# Mutating a minibinder against phosphopantetheine adenylyltransferase

The target was phosphopantetheine adenylyltransferase from Symbiobacterium thermophilum.

Target sequence: MIKAVCPGSFDPVTLGHLDIIERAARTFDEVVVAVLTNPRKEPLFTVEERLEMLREATKHIPNVSVAAADGLLVDFARQQGCRVIVKGLRPIQDFEYEWQMGAVNRQLDGNIETCFLMSRIEYAHLSSSIVRELAYFGRPTEGLVPPFTARRLREKFAKTQP

Starting binder sequence: HNHEPYIIIQFSSKPALRRFIEYLFERFLRYADPANRRIARRARRASRRGDYRRAARLVRRVIRRLERADQGDRDVRNALSAAEFTLGALEQA

Co-folded model of the target and the binder:
């Protein structure tokens, strides 16, 4: 029995994130999707909004649960009984940073394995940042994020568009 | 279309990685169709002997076969996912 954690800010969740979560859920017995906070950034969505969008996006996957993580990822993983971290990588941009973070996590807790999954080619350039930018300029996000998330993005910017 | 998704594993220790490989093969064999299961069993035997290069070659062969199969089939998707994780672990061994 192996329980995995899929961490991220998920601000918001994208189809690229969902692809990684689904691939992990096909292999591991249980998957926890963990919403992390980044104290250096102001998020577009609150933690509760991100949890709601993630729960909606993953409701069809029976072995997935969604939670907010306080503090260090390795401490959260230990509390949840997770032995594996699964992270998506986009080509080129993320590998060195994510590899260093994985090495730090392993040094902090030697019982945790980190799996890096390369994004599918149709999602290779898809990030929450690109999604937030498109939505800010009033461009549709359907086909980039789950449908519920696309609606939440439209609602978020509706007040700022005269 | 020749892009192949790959998985890279940072493991904690060689014994932990070996146990993880065995877990992954168990998942892989659960979903594989009979023809691919036979190849996967050969891969697992090679892995148990420490012949990780042979095990990886055999798993890559199964991945290529599964990629050409019907992706609407849940067992195909599950076998492919487990095989991809297994390959990633074997390449780190």
């Amino acid at each position: 029995m192996i329980k995995a954690v899929c961490p991220g800010s998920f601000d918001p969740v994208t189809l690229g994130h969902l692809d990684i979560i689904e691939r992990a859920a096909r292999t591991f017995d249980e998957v926890v999707v963990a919403v992390l906070t980044n104290p250096r950034k102001e998020p577009l969505f609150t933690v509760e909004e991100r949890l709601e969008m993630l729960r909606e996006a993953t409701k069809h996957i029976p072995n997935v649960s969604v939670a907010a993580a306080d503090g260090l990822l390795v401490d959260f993983a230990r509390q949840q009984g997770c032995r594996v971290i699964v992270k998506g990588l986009r080509p080129i941009q993320d590998f060195e940073y994510e590899w260093q973070m994985g090495a730090v996590n392993r040094q902090l807790d030697g019982n945790i394995e980190t799996c890096f999954l390369m994004s599918r080619i149709e999602y290779a350039h898809l990030s929450s940042s690109i999604v937030r930018e498109l939505a800010y300029f009033g461009r549709p996000t359907e086909g980039l994020v789950p449908p519920f998330t696309a609606r939440r993005l439209r609602e978020k910017f509706a007040k700022t568009q005269p | 279309h020749n892009h192949e998704p790959y998985i890279i594993i940072q493991f904690s220790s060689k014994p932990a990685l070996r146990r993880f490989i065995e877990y992954l093969f168990e998942r892989f064999l659960r979903y594989a169709d009979p023809a691919n299961r036979r190849i996967a069993r050969r891969a697992r035997r090679a892995s148990r002997r420490g012949d990780y290069r042979r095990a990886a070659r055999l798993v890559r062969r199964v991945i290529r076969r599964l990629e050409r199969a019907d992706q609407g089939d849940r067992d195909v998707r599950n076998a492919l996912s487990a095989a991809e994780f297994t390959l990633g672990a074997l390449e780190q061994a």

All structures and binding effects described here were computed, not measured, and remain predictions however plausible they seem.

## Tyr23→Phe

Tyr23, in the binder's first helix, touched target Met1, Ile2, Phe28 and Asp29, and hydrogen-bonded to the backbone and side chain of Asp29. The Phe variant scored below the starting design. Its ring still met Ile2 and Phe28 but no longer reached Met1 or Asp29, suggesting that the hydroxyl was a useful polar anchor.

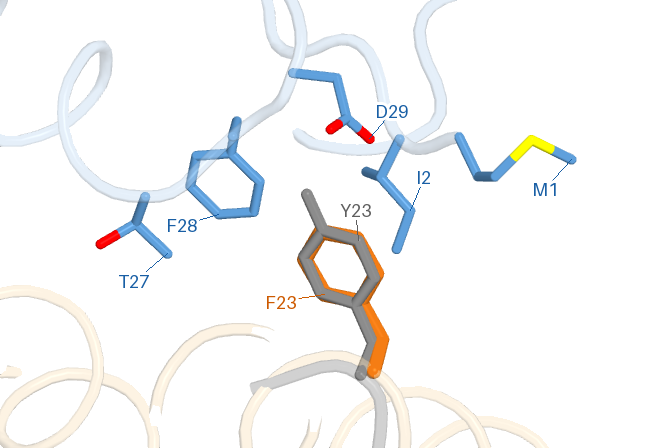
Binder Tyr23→Phe, with the old side chain gray, the new one orange, and target Met1, Ile2, Thr27, Phe28 and Asp29 blue. Only one of the repeated predictions is pictured each time, with dashes for its possible hydrogen bonds; the description keeps to bonds found in a majority of the models.

## Gln10→Tyr

On the binder's strand, Gln10 lay against target Trp99, Gly102 and Phe116 and hydrogen-bonded to the backbones of Trp99 and Ala103. Tyrosine came out behind in the prediction. It kept the main-chain pairing with target Thr114 but touched only that residue. The rigid ring probably could not follow the slender amide toward the target helix.

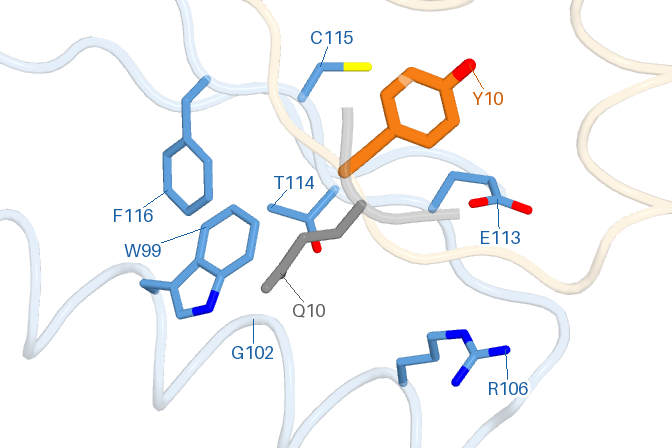
Binder Gln10→Tyr near target Trp99, Gly102, Thr114 and Phe116.

## Ile9→Gln

Ile9, on the same strand, rested against target Cys115. Mutation to glutamine was predicted to be strongly deleterious. The Cys115 contact survived, but others shifted: binder Phe20 left target Val84, and binder Arg19 came near the like-charged target Arg83. A polar amide may have been a poor substitute for a nonpolar, strand-favoring side chain.

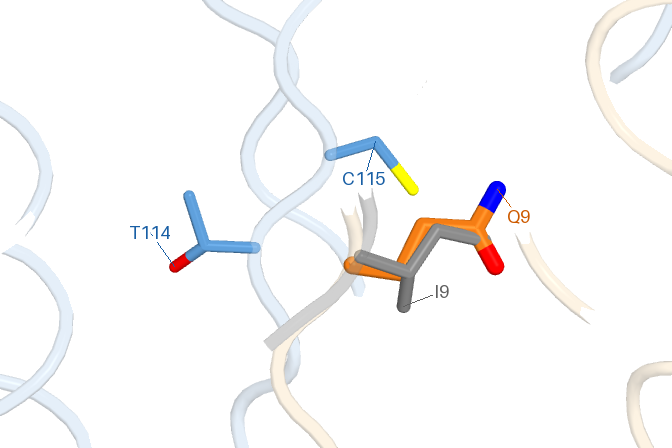
Binder Ile9→Gln beside target Thr114 and Cys115.

## Ser81→Tyr

Ser81, in the binder's fourth helix, touched target Arg26 and hydrogen-bonded to Thr27 and the backbone of Arg23. The Tyr variant scored far below the starting design. No reliable binding arrangement emerged, perhaps because the ring could not fit where the two helices met.

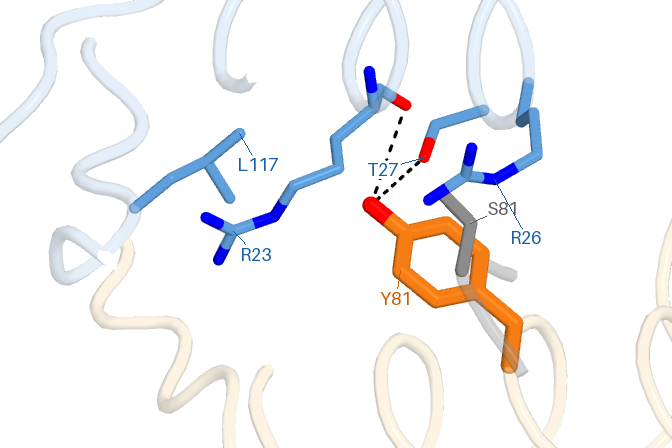
Binder Ser81→Tyr with target Arg23, Arg26, Thr27 and Leu117.

## Ala82→Asp

The next binder residue, Ala82, hydrogen-bonded through its backbone to target Thr27. Aspartate came out far behind in the prediction. The complex could not be modelled with confidence, so the cost of burying a charge was only a possible explanation.

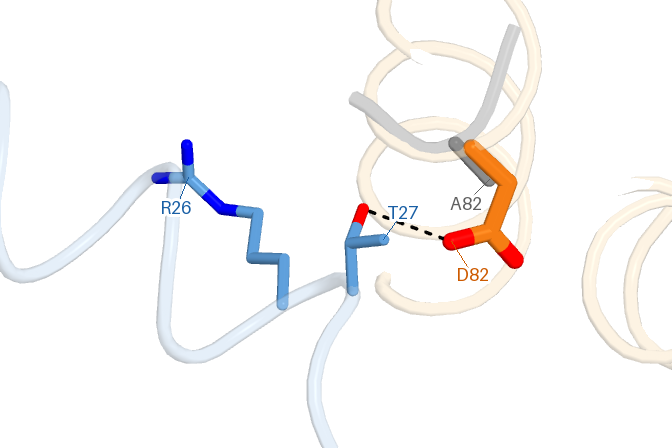
Binder Ala82→Asp near target Arg26 and Thr27.

## Ala16→Thr

Ala16, in the binder's first helix, only grazed target Glu113. Threonine was predicted to be deleterious. It made the same marginal contact, which left the result unexplained.

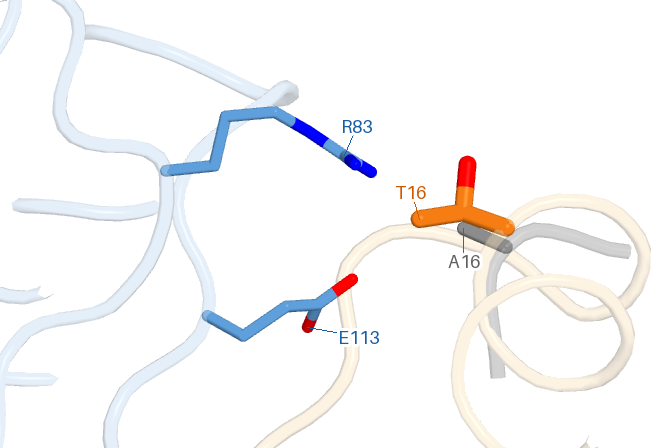
Binder Ala16→Thr with target Arg83 and Glu113.

## Phe85→Tyr

From the binder's fourth helix, Phe85 nestled against target Thr27, Phe28, Cys115 and Leu117. Adding a hydroxyl put the variant far behind in the prediction, and the starting sequence remained the working design. Tyr85 kept those neighbors and gained a hydrogen bond to the target's Arg23 backbone, but binder Phe20 lost target Val84 and binder Tyr23 lost target Phe28. The new bond apparently did not repay the disturbance to a largely nonpolar patch.

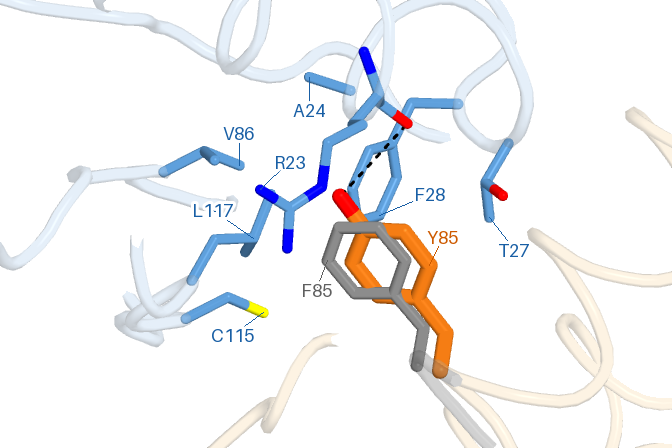
Binder Phe85→Tyr among target Arg23, Thr27, Phe28, Cys115 and Leu117.

## Asn78→Tyr

Asn78, also in the binder's fourth helix, leaned on target Arg26. The Tyr variant scored above the working design and replaced it. Arg26 remained the partner, while binder Ala82 lost its backbone hydrogen bond to target Thr27. An aromatic face plausibly suited arginine better, offering a broader surface and perhaps a cation–π interaction.

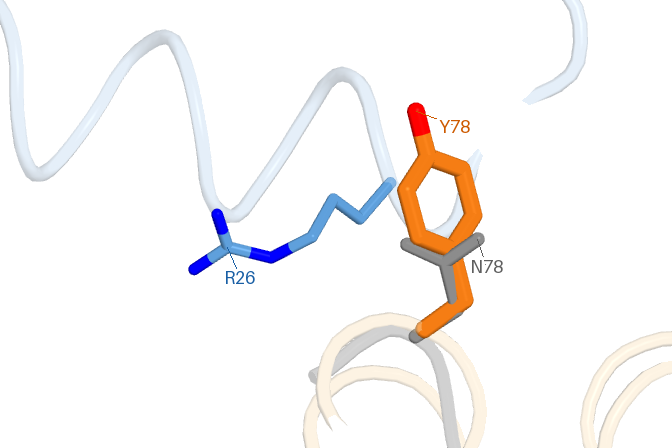
Binder Asn78→Tyr beside target Arg26.

## Phe20→Trp

Phe20, in the binder's first helix, sat against target Ile2, Phe28 and Cys115. Tryptophan scored far below the new working design. It exchanged Cys115 for target Val84 and Glu113, while binder Tyr23 lost its packing against target Met1 and Asp29 and its bond to the Asp29 backbone. The larger ring seemed to fit only at its neighbor's expense.

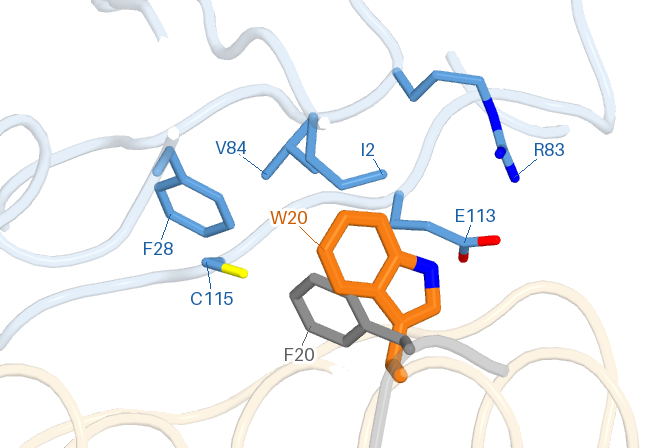
Binder Phe20→Trp among target Ile2, Phe28, Val84, Glu113 and Cys115.

## Arg27→Pro

Farther along that helix, binder Arg27 formed a salt bridge with target Asp29 and a hydrogen bond to the target's Thr27 backbone. Proline was predicted to be highly deleterious. The binder could not be placed reliably. Proline can make neither side-chain interaction and may also have distorted the helix.

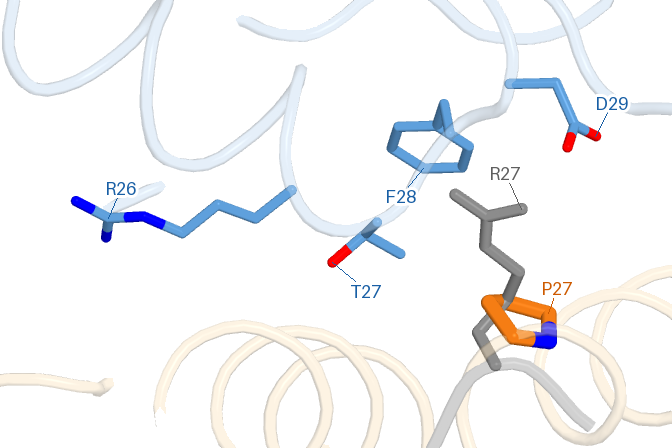
Binder Arg27→Pro near target Arg26, Thr27, Phe28 and Asp29.

## Arg27→Phe

The same binder arginine, with its links to target Thr27 and Asp29, was next changed to phenylalanine. This variant came out far behind in the prediction, again without a trustworthy complex. Because phenylalanine is compatible with a helix, the loss of arginine's charge and hydrogen bonding looked like the shared cause.

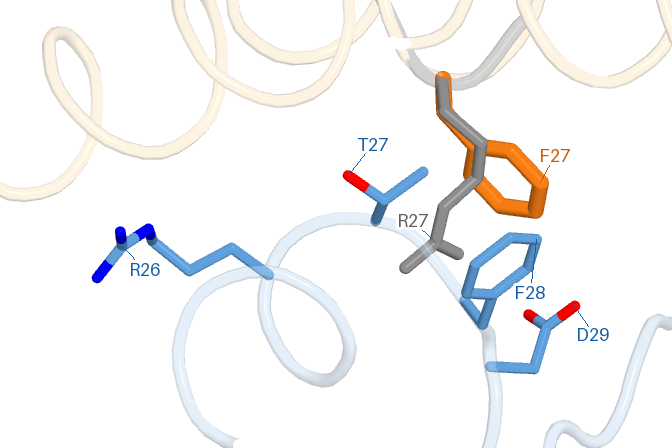
Binder Arg27→Phe, superimposed on the earlier design's pose, with target Arg26, Thr27, Phe28 and Asp29.

## Tyr78→Ser

Binder Tyr78, lying against target Arg26, was mutated to serine. The variant scored below the working design, so tyrosine stayed. Serine hardly reached Arg26, although binder Ala82 regained its bond to target Thr27. Covering the arginine appeared to matter more than that bond.

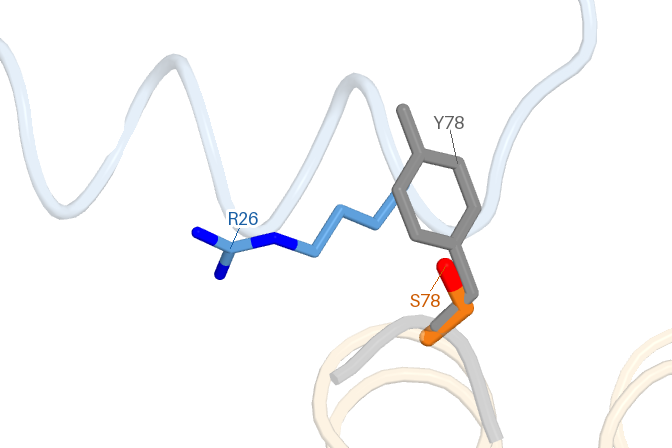
Binder Tyr78→Ser beside target Arg26.

## Arg27→His

Histidine replaced binder Arg27, the salt-bridge partner of target Asp29. The predicted effect was strongly deleterious. His27 touched target Arg26 and Thr27 and hydrogen-bonded to their backbones, but made no salt bridge. As with proline and phenylalanine, the likely deficit was a positive charge within reach of Asp29.

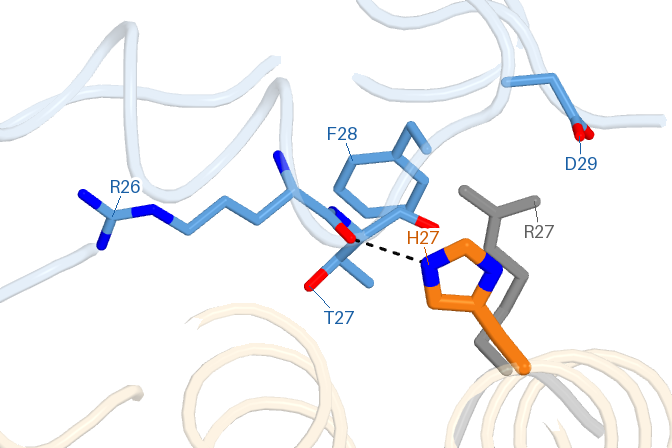
Binder Arg27→His with target Arg26, Thr27, Phe28 and Asp29.

## Ile7→Val

Ile7, on the binder's strand, contacted target Leu117. Valine came out ahead in the prediction and joined Tyr78 in the working design. It met the same leucine, so the contacts did not explain the gain; the shorter side chain may simply have fitted more easily.

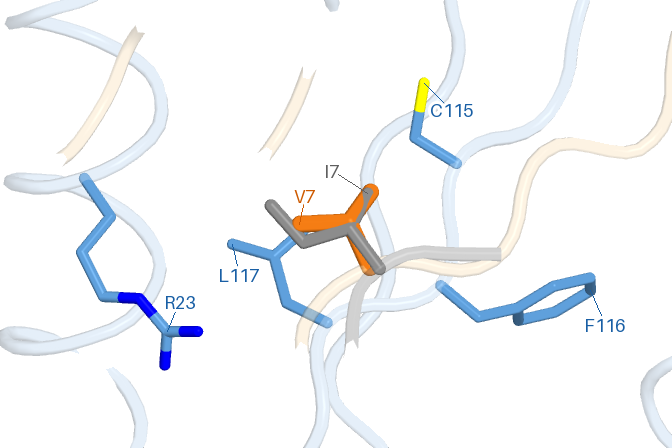
Binder Ile7→Val near target Arg23, Cys115, Phe116 and Leu117.

## Ile9→Val

Binder Ile9, still against target Cys115, was shortened to valine. The mutation was predicted to be beneficial and was carried forward. Val9 only brushed target Trp99, Thr114 and Cys115, but binder Ile8 and Gln10 picked up contact with target Phe116, while Gln10 lost its bond to the target's Ala103 backbone. Unlike glutamine, valine remained nonpolar and β-branched, and its smaller size may have let the strands settle together.

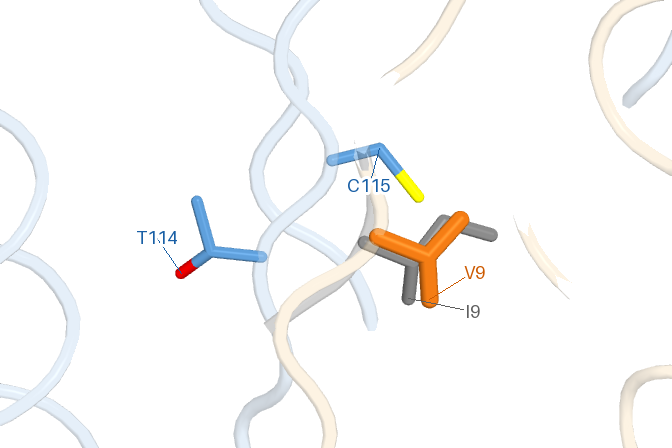
Binder Ile9→Val beside target Thr114 and Cys115.

## Phe20→Tyr

Binder Phe20, contacting target Ile2, Phe28 and Cys115, was given a hydroxyl. The variant scored below the working design and was not kept. The ring retained its partners, while binder Gln10 regained the bond to target Ala103 and lost target Phe116. The hydroxyl found no hydrogen bond on the target, which was probably costly in nonpolar surroundings.

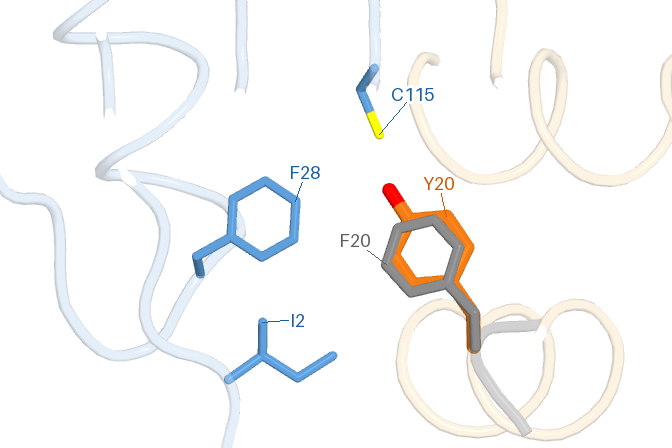
Binder Phe20→Tyr among target Ile2, Phe28 and Cys115.

## Ile7→Val, Ile9→Val and Asn78→Tyr together

The best design carried these three mutations. It scored far above the starting design, and its interface was predicted with confidence.

Final binder sequence: HNHEPYVIVQFSSKPALRRFIEYLFERFLRYADPANRRIARRARRASRRGDYRRAARLVRRVIRRLERADQGDRDVRYALSAAEFTLGALEQA

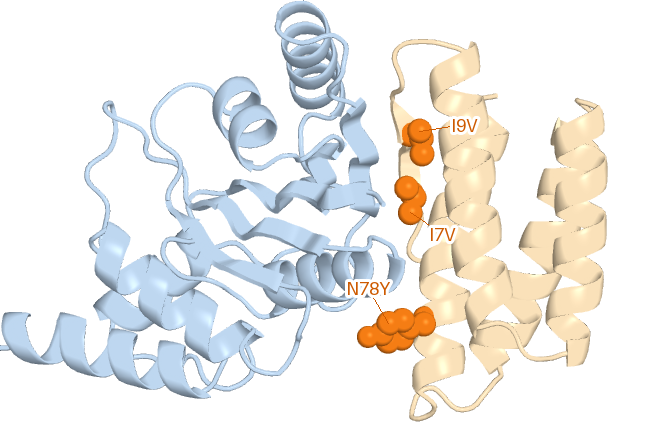
The whole final complex, with the target pale blue, the binder pale orange, and binder Val7, Val9 and Tyr78 as orange spheres.

## What the predictions favored

The predictions favored a binder whose backbone at positions 6, 8 and 10 paired with target Met118, Phe116 and Thr114. Along that stretch, compact, nonpolar valines suited positions 7 and 9, and glutamine at 10 reached target Trp99 and Arg106.

Against the nonpolar patch formed by target Ile2, Phe28, Cys115 and Leu117, phenylalanine was preferred at binder positions 20 and 85. Target Asp29 was best served by the hydroxyl of binder Tyr23 and the charge of binder Arg27. Facing target Arg26 and Thr27, the binder did best with an aromatic ring at 78 and small residues, serine and alanine, at 81 and 82.

The predictions disfavored hydroxyls on the rings at binder positions 20 and 85, extra bulk at 10, 16, 20 or 81, a polar side chain at 9, a negative charge at 82, and any loss of the polar links to target Asp29.